# Minibinder mutations against a Pseudomonas histidine kinase

The target is a histidine kinase from Pseudomonas, possibly a single domain of it.

Target sequence: MLKEGYEGYQPLSEFLAEAEKLLAKSEDCLNHLHLISNDEEAIQCLRDSLLKLANITHARDVEPLSDFARCVHEVLDPSRNSMDLGQQVLLALKDCLTLMAWQLELVDPTSGQLNMDDSEQSLLLDALATQLDQHPPRRISSGTPYQTLSISKRNN

Starting minibinder sequence: LEEAIRRLRSGDLDLEELIELFMELEREYFEGRIRGEPGFDADEYRRVFSEIIRRIREKRREQQ

Computed backbone of the complex, before any changes:
Amino acid sequence: MLKEGYEGYQPLSEFLAEAEKLLAKSEDCLNHLHLISNDEEAIQCLRDSLLKLANITHARDVEPLSDFARCVHEVLDPSRNSMDLGQQVLLALKDCLTLMAWQLELVDPTSGQLNMDDSEQSLLLDALATQLDQHPPRRISSGTPYQTLSISKRNN
Amino acid sequence: LEEAIRRLRSGDLDLEELIELFMELEREYFEGRIRGEPGFDADEYRRVFSEIIRRIREKRREQQ
């Protein structure tokens, strides 16, 4: 019989289905922003969906995807001067959502692990942050010996 | 992309090879999107990605 981790309440397949639904909702919000520029309701919907995705992937220890979703959510913080989401920003967001969807497809359905490097995530995050005139959020999934102790305002 | 299609048609790729091919095509796709290369066919990439994912799922089931 299976371990305590497969309790029948939240099987891994239900997690993957919920994550896929959150990504589909994020894509819908992004499509709406192509039609109605800077719609604050669509931006908040996108942000909420990304945060939920980060939370459920974190709870499943799928940290590369969780960290990526959280970073995109942080770049879209409306308390900043970057609320003008022009077409180039929307295209960069589309690329981020596309990579998230593909990485979700590659999650091992038996272990729930994602064994991929983060170089494409960093590429897309840098492109998005550059379009919003921001510094990209720091990626935690990369092994850096001393930098977790010296995070105080270190800029790239 | 055409090379990846040939490998999928003629080779019996194992799970590791399928994941590596996916990651390689992933890089090509986003570079093409960012540069806006003429003749870039996003739908063809999407079809190939779907096929690779389908094969990955098959290989994972065979290991059960």
């Amino acid at each position: 019989m299976l371990k305590e981790g497969y309790e029948g309440y939240q099987p891994l397949s239900e997690f993957l289905a919920e994550a896929e639904k959150l990504l589909a909702k994020s894509e819908d919000c992004l499509n709406h922003l192509h039609l109605i520029s800077n719609d604050e309701e669509a931006i908040q919907c996108l942000r909420d969906s990304l945060l939920k995705l980060a939370n459920i992937t974190h709870a499943r220890d799928v940290e590369p995807l969780s960290d990526f979703a959280r970073c995109v959510h942080e770049v879209l913080d409306p308390s900043r001067n970057s609320m003008d989401l022009g077409q180039q920003v929307l295209l960069a967001l589309k690329d981020c959502l596309t990579l998230m969807a593909w990485q979700l497809e590659l999650v091992d359905p038996t272990s729930g692990q994602l064994n991929m490097d983060d170089s494409e995530q960093s590429l897309l995050l840098d492109a998005l942050a550059t379009q919003l005139d921001q510094h990209p959020p720091r990626r935690i999934s990369s092994g850096t010996p001393y930098q977790t102790l010296s995070i105080s305002k270190r800029n790239n | 992309l055409e090379e990846a299609i040939r490998r999928l048609r003629s080779g019996d790729l194992d799970l590791e090879e399928l994941i590596e091919l996916f990651m390689e095509l992933e890089r090509e796709y986003f570079e093409g999107r960012i540069r806006g290369e003429p003749g870039f066919d996003a739908d063809e990439y999407r079809r190939v990605f779907s096929e690779i994912i389908r094969r990955i799922r098959e290989k994972r089931r065979e290991q059960q």

All structures and binding outcomes here are predictions drawn from a modeled interface, not measurements.

Variant 1. The mutation Arg27Glu reverses a charge on helix 2 of the starting binder, where Arg27 forms a salt bridge with target Glu120. The variant ranks about level with its parent, the best design so far, and is not kept. Glu27 still rests against Glu120 despite their like charges, which suggests that this salt bridge contributes little.

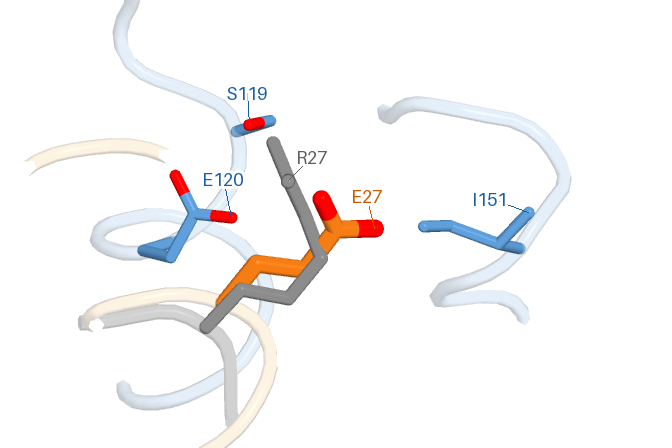
Arg27Glu near target Ser119 and Glu120, with the old side chain in gray, the new one in orange and target residues in blue. Dashes in these pictures mark polar contacts in a single prediction; a bond that most other predictions lack is treated as absent in the text.

Variant 2. Ile53Ala and Arg60His alter binder helix 3. Ile53 lies against target Glu105, while Arg60 hydrogen-bonds to the target backbone at Leu106 and Val107 and touches Asp108 and Pro109. The pair ranks lower, so the parent stays. Ala53 still meets Glu105 and His60 still meets Asp108 and Pro109, but the hydrogen bonds are gone. Histidine is probably too short to make them, though the smaller side chain at 53 may also cost something.

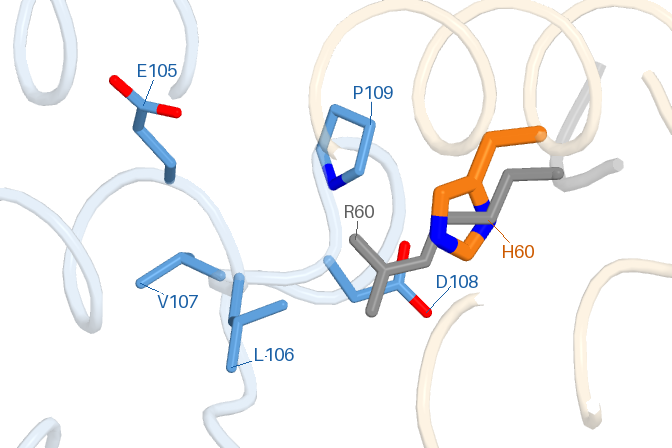
Arg60His beside the target stretch from Glu105 to Pro109.

Variant 3. Met23Phe and Phe30Met both fall on binder helix 2. Met23 only grazes target Met116 and Asp117, whereas Phe30 sits among target Asp95, Thr98, Leu99, Trp102 and Leu124. The result is a large predicted loss, and the variant is dropped. It cannot be placed on the target with confidence. Removing such a well-surrounded ring is a likely cause, but added bulk at 23 cannot be excluded.

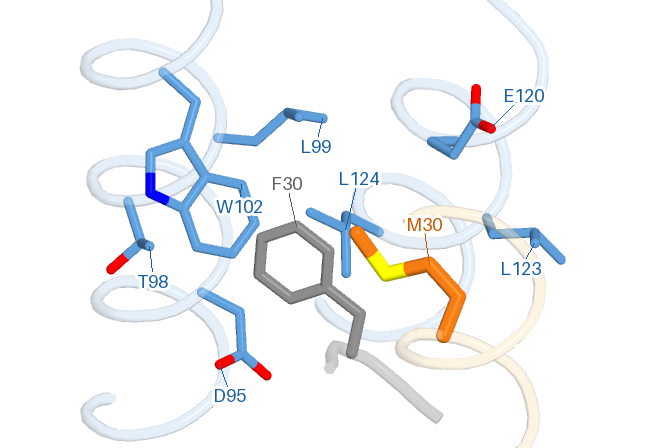
Phe30Met among target residues including Leu99, Trp102 and Leu124.

Variant 4. Phe22Ile replaces a ring on binder helix 2 that contacts target Trp102 and Leu106. Predicted binding is essentially unchanged, and the parent is retained. Ile22 keeps only the Leu106 contact, and binder Ile56 now touches Leu106 too. That extra packing may offset the lost contact with Trp102.

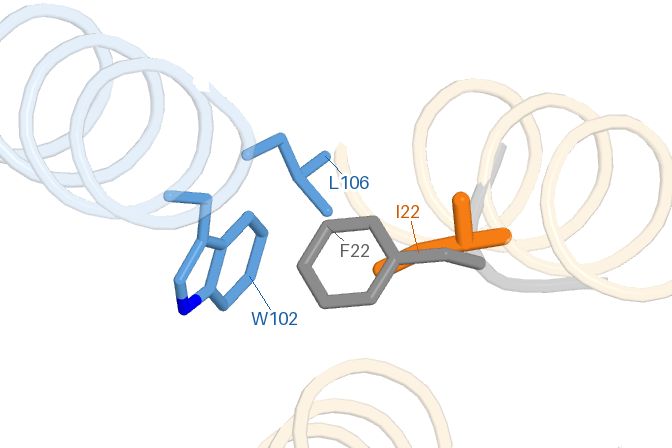
Phe22Ile next to target Trp102 and Leu106.

Variant 5. Glu26Val and Glu31Arg remove two acidic side chains from binder helix 2. Glu26 lies against target Leu99, close to the like charge of target Glu120, and Glu31 has no stable target contact. This variant outperforms the parent in silico, and both mutations are carried forward. Val26 packs against target Trp102, while Arg31 has no steady partner. A nonpolar residue at 26 plausibly suits this hydrophobic patch, and both changes may ease repulsion from the acidic target surface, but their contributions are not separated.

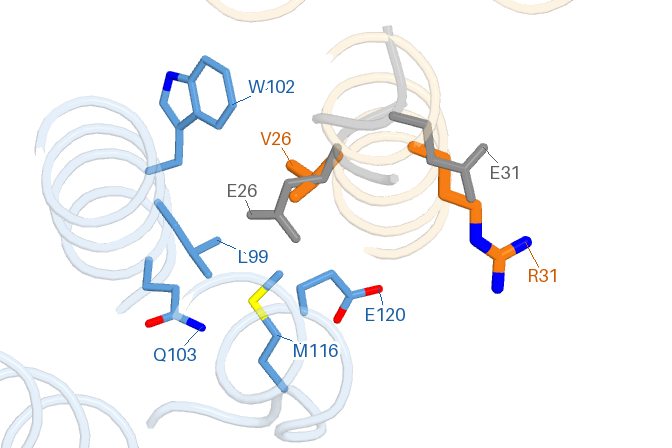
Glu26Val and Glu31Arg with target Leu99, Trp102, Met116 and Glu120.

Variant 6. Phe22Trp and Val26Trp enlarge two binder residues a turn apart on helix 2. Both touch target Trp102 in the parent, and Phe22 also touches target Leu106. The variant scores far below the parent and is discarded. No reliable bound arrangement emerges, perhaps because two indole rings cannot both fit beside Trp102.

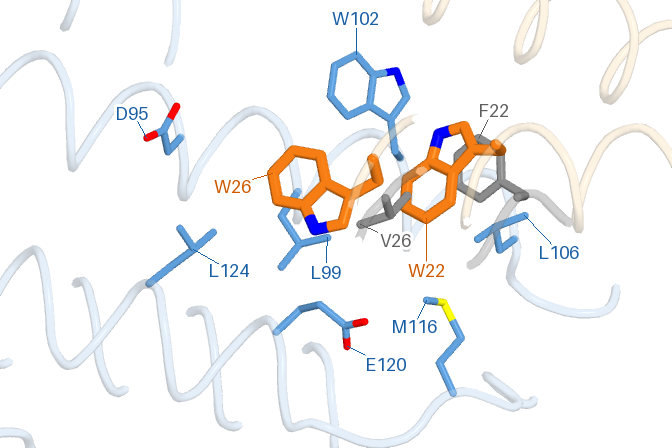
Phe22Trp and Val26Trp around target Leu99, Trp102 and Leu106.

Variant 7. Tyr29Phe and Ile34Leu change helix 2 residues that contact target Trp102 and Leu123, respectively. The ranking hardly moves, and neither is adopted. Both new side chains keep those partners, and binder Arg33 gains packing against target Asp95. The tyrosine hydroxyl and the exact branching at 34 therefore appear dispensable.

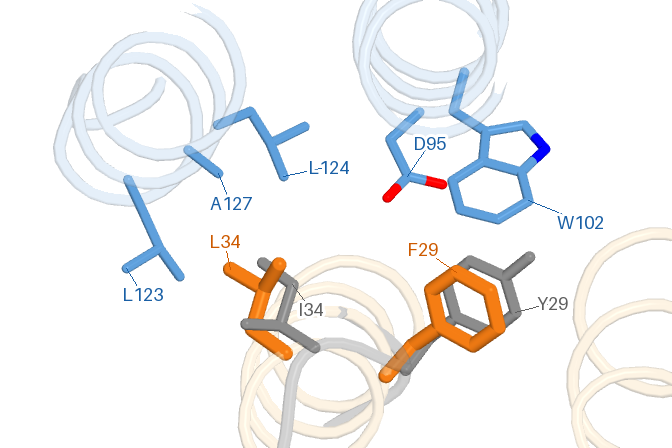
Tyr29Phe and Ile34Leu with target Asp95, Trp102 and Leu123.

Variant 8. Arg33His and Ile34Glu sit late in binder helix 2, where Arg33 forms a salt bridge with target Asp95 and Ile34 leans on target Leu123. Together they are predicted to weaken binding, so the parent stands. His33 only brushes Asp95, and Glu34 makes no lasting contact. Farther away, binder Arg60 loses its hydrogen bond to target Val107 and its contact with target Pro109. Giving up both an ion pair and a nonpolar contact may shift how the whole binder sits.

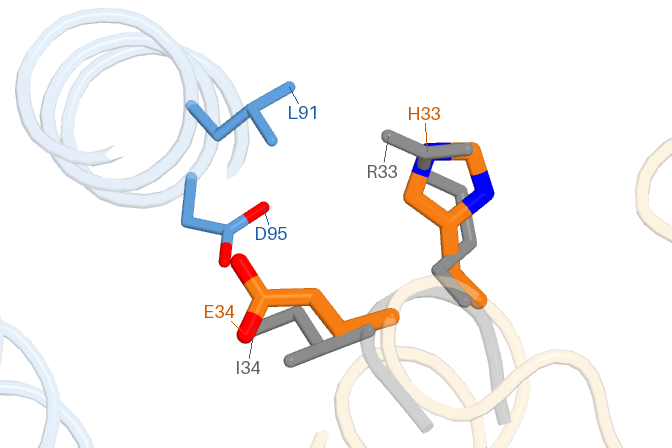
Arg33His and Ile34Glu near target Leu91 and Asp95, with the parent overlaid on the variant's pose.

Variant 9. Phe30Gln and Arg33Met replace the helix 2 ring lodged among target Asp95, Thr98, Leu99, Trp102 and Leu124, along with the arginine paired with Asp95. The variant ranks far lower and is set aside. Its position on the target is too uncertain to assign contacts. Polar glutamine is probably a poor match for the largely nonpolar site, and methionine cannot form a salt bridge, so either change could be responsible.

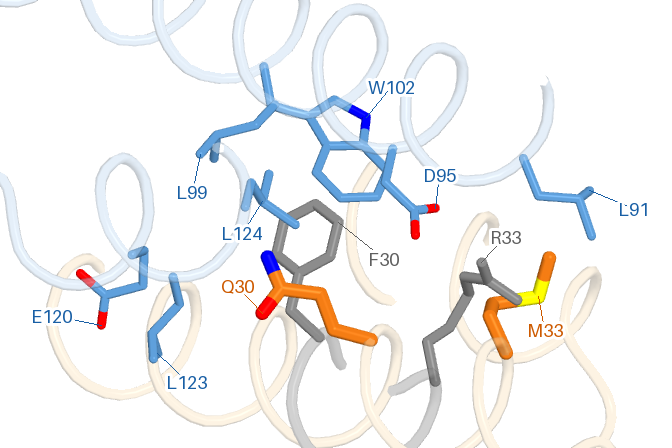
Phe30Gln and Arg33Met with target Asp95, Leu99, Trp102 and Leu124.

Variant 10. Arg33Gln on helix 2 and Arg57Glu on helix 3 change the binder's salt-bridge partners for target Asp95 and Glu105, respectively. A large predicted loss follows, leaving the parent in place. The modeled complex is unreliable, but the chemistry suggests a reason: neither ion pair can form, and Glu57 would bring a negative charge toward Glu105.

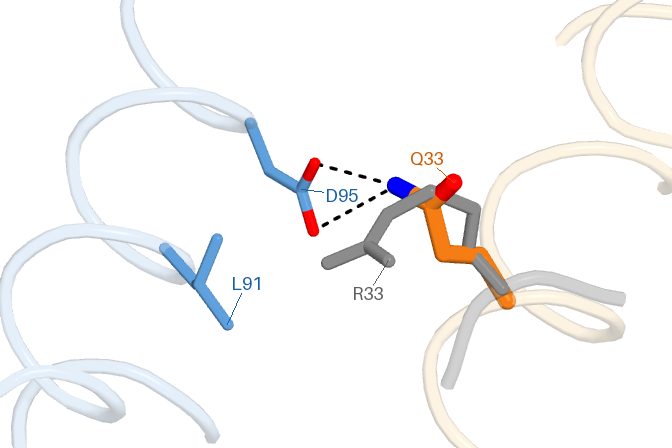
Arg33Gln beside target Leu91 and Asp95.

Variant 11. Phe22Leu and Tyr29Met remove two helix 2 rings that contact target Trp102, with Phe22 also reaching target Leu106. The variant underperforms in silico by a wide margin and is not kept. Leu22 touches only Leu106, while Met29 still meets Trp102. Since Phe22Ile loses the same contact without penalty in an earlier parent, and Tyr29Phe is tolerated, a ring at 29 may matter. The cost could also come from losing both rings at once.

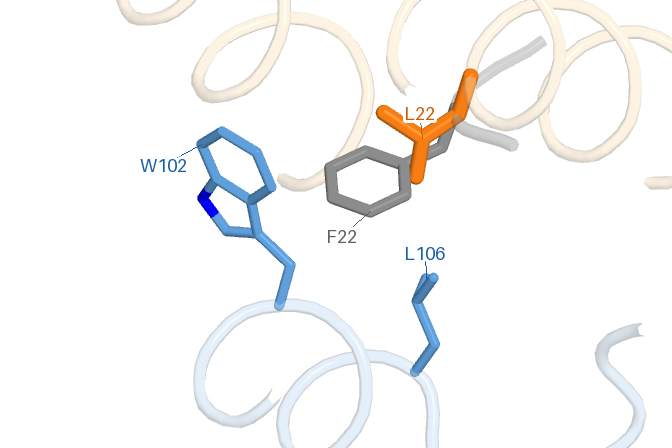
Phe22Leu alongside target Trp102 and Leu106.

Variant 12. Phe49Leu trims a residue on binder helix 3 that rests against target Trp102. This single mutation is predicted to strengthen binding, and the variant becomes the parent. Leu49 touches the same tryptophan, so the contacts alone do not explain the gain. A smaller aliphatic side chain may simply fit more comfortably there.

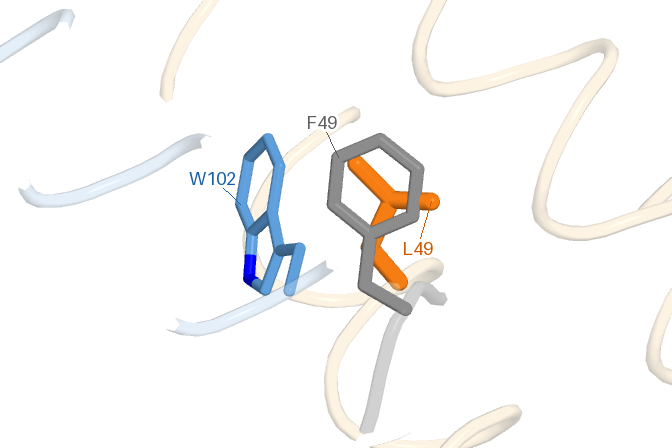
Phe49Leu next to target Trp102.

Variant 13. Arg27Asn and Phe30Arg alter binder helix 2, where Arg27 now lies against target Glu120 and Phe30 contacts target Asp95, Thr98, Leu99, Trp102 and Leu124. The pair scores far below the parent and is dropped. No trustworthy binding mode is found. Because position 27 tolerates a charge reversal in variant 1, the likelier cause is the charged arginine in the mostly hydrophobic site of Phe30.

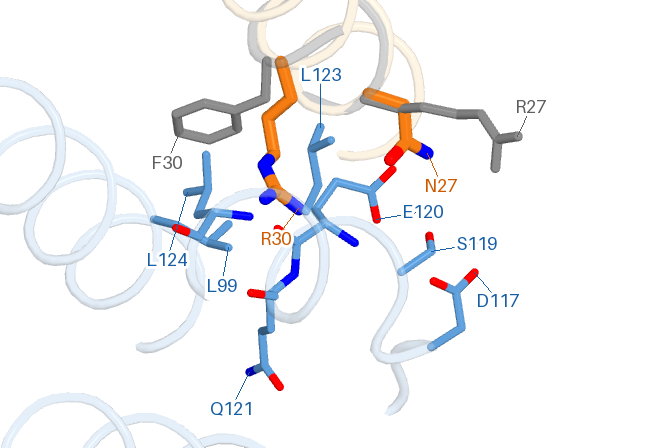
Arg27Asn and Phe30Arg overlaid on the parent's pose, near target Leu99, Glu120 and Leu124.

Variant 14. Ile53Phe and Arg60Ile are on binder helix 3. Ile53 contacts target Glu105, and in this parent Arg60 hydrogen-bonds to the target backbone at Glu105, Leu106 and Val107 while touching Pro109. The variant ranks far lower, and the parent is unchanged. Phe53 reaches target Trp102 as well as Glu105, but Ile60 has no stable contact. As in variant 2, lost backbone hydrogen bonds are a plausible cause, although both variants also change position 53.

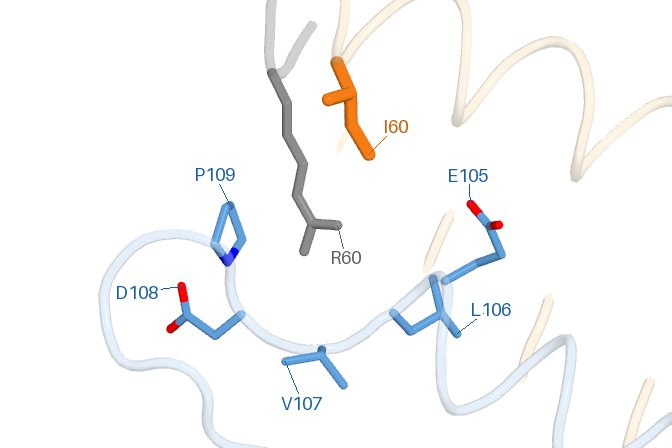
Arg60Ile beside target residues Glu105 through Pro109.

Variant 15. Met23Leu and Val26Met exchange nonpolar side chains on binder helix 2, where Met23 now contacts target Leu106 and Val26 contacts target Trp102. The outcome is a predicted gain, and both mutations pass into the new parent. Leu23 touches target Leu106 and Met116, and Met26 spans target Leu99, Trp102 and Met116. The pair probably covers this hydrophobic surface more fully, with flexible methionine adding reach without the rigid bulk of tryptophan.

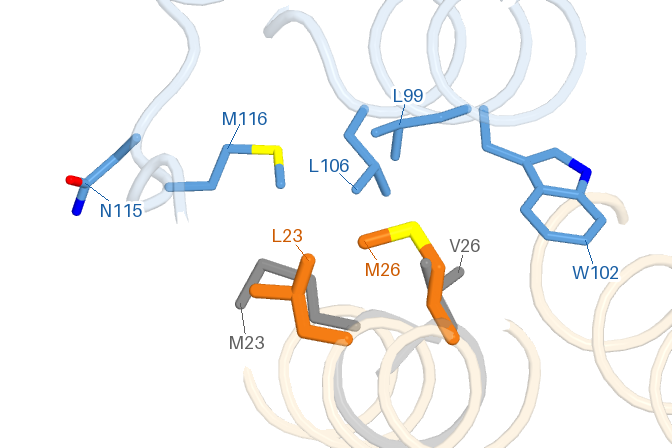
Met23Leu and Val26Met with target Leu99, Trp102, Leu106 and Met116.

Variant 16. Asp14Ser, in a binder loop, and Ser50Met, on helix 3, change residues that make no consistent target contact. The variant scores on a par with the parent and is not adopted. Ser14 still has no partner and Met50 only skims target Trp102, so presumably neither adds enough contact to matter.

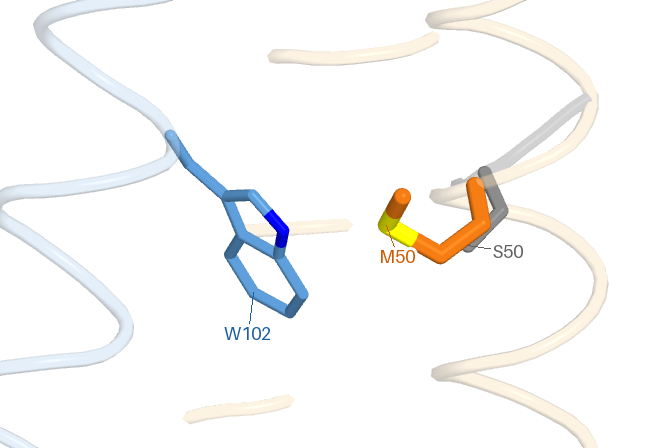
Ser50Met near target Trp102.

Variant 17. Tyr29Arg and Phe30Tyr change adjacent rings on binder helix 2. Tyr29 contacts target Trp102, and Phe30 contacts target Asp95, Thr98, Leu99, Trp102, Glu120 and Leu124. The mutations are predicted to weaken binding greatly, and the parent stays. The binder's placement is too doubtful to interpret. A charge in place of the ring at 29, a hydroxyl forced into the crowded site at 30, or both may be to blame.

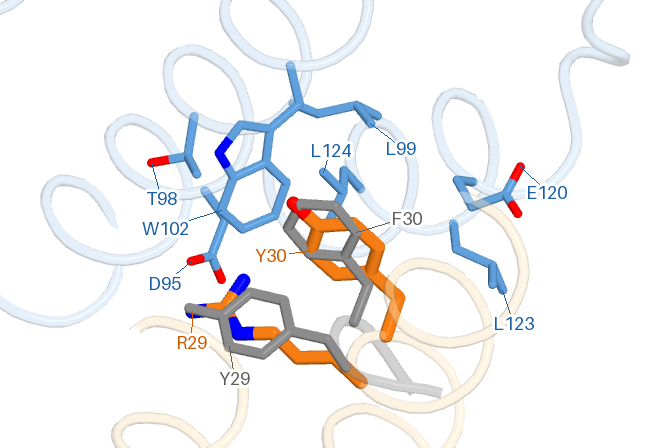
Tyr29Arg and Phe30Tyr among target Asp95, Leu99, Trp102 and Leu124.

The best design overall is variant 15, which differs from the start by Met23Leu, Glu26Met (by way of valine), Glu31Arg and Phe49Leu. It ranks far higher than the starting design, and its interface is predicted with confidence. In this model, binder Arg31 joins Arg27 in forming a salt bridge with target Glu120, a contact it lacks when first introduced.

Final sequence: LEEAIRRLRSGDLDLEELIELFLELMREYFRGRIRGEPGFDADEYRRVLSEIIRRIREKRREQQ

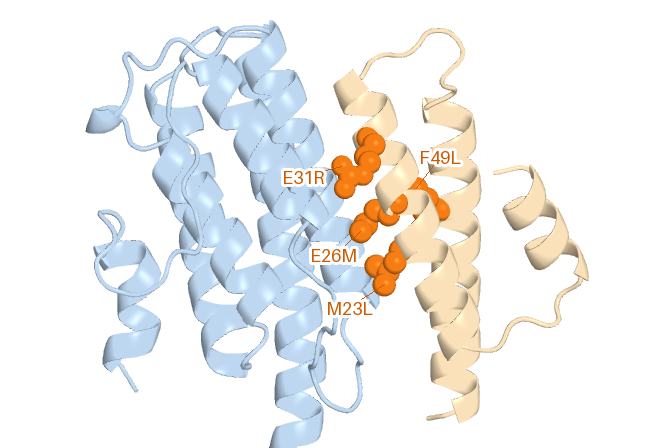
The final complex, with the target in pale blue, the binder in pale orange and side chains that differ from the start as orange spheres.

The predictions favor a binder that surrounds target Trp102 and the nearby Leu99, Leu106, Met116 and Leu124 with well-fitted nonpolar side chains. On the binder, that means phenylalanine at 30, probably an aromatic ring at 29, leucine at 23 together with methionine at 26, and leucine rather than phenylalanine at 49. Position 22 accepts phenylalanine or isoleucine, and position 34 accepts isoleucine or leucine against target Leu123.

Around this core, the predictions favor binder arginines at 33 and 57 to pair with target Asp95 and Glu105, isoleucine at 53, and arginine at 60 to reach the target backbone from Glu105 to Val107. The charge at binder position 27 seems to matter less. Changes to avoid include replacing binder Phe30, placing tryptophans at both 22 and 26, removing the rings at both 22 and 29, and giving up the arginines at 33, 57 or 60. Acidic residues at 26, 34 and 57 also look unfavorable. Most of these preferences are inferred from paired mutations, and only the predicted gain at 49 is isolated by a single change.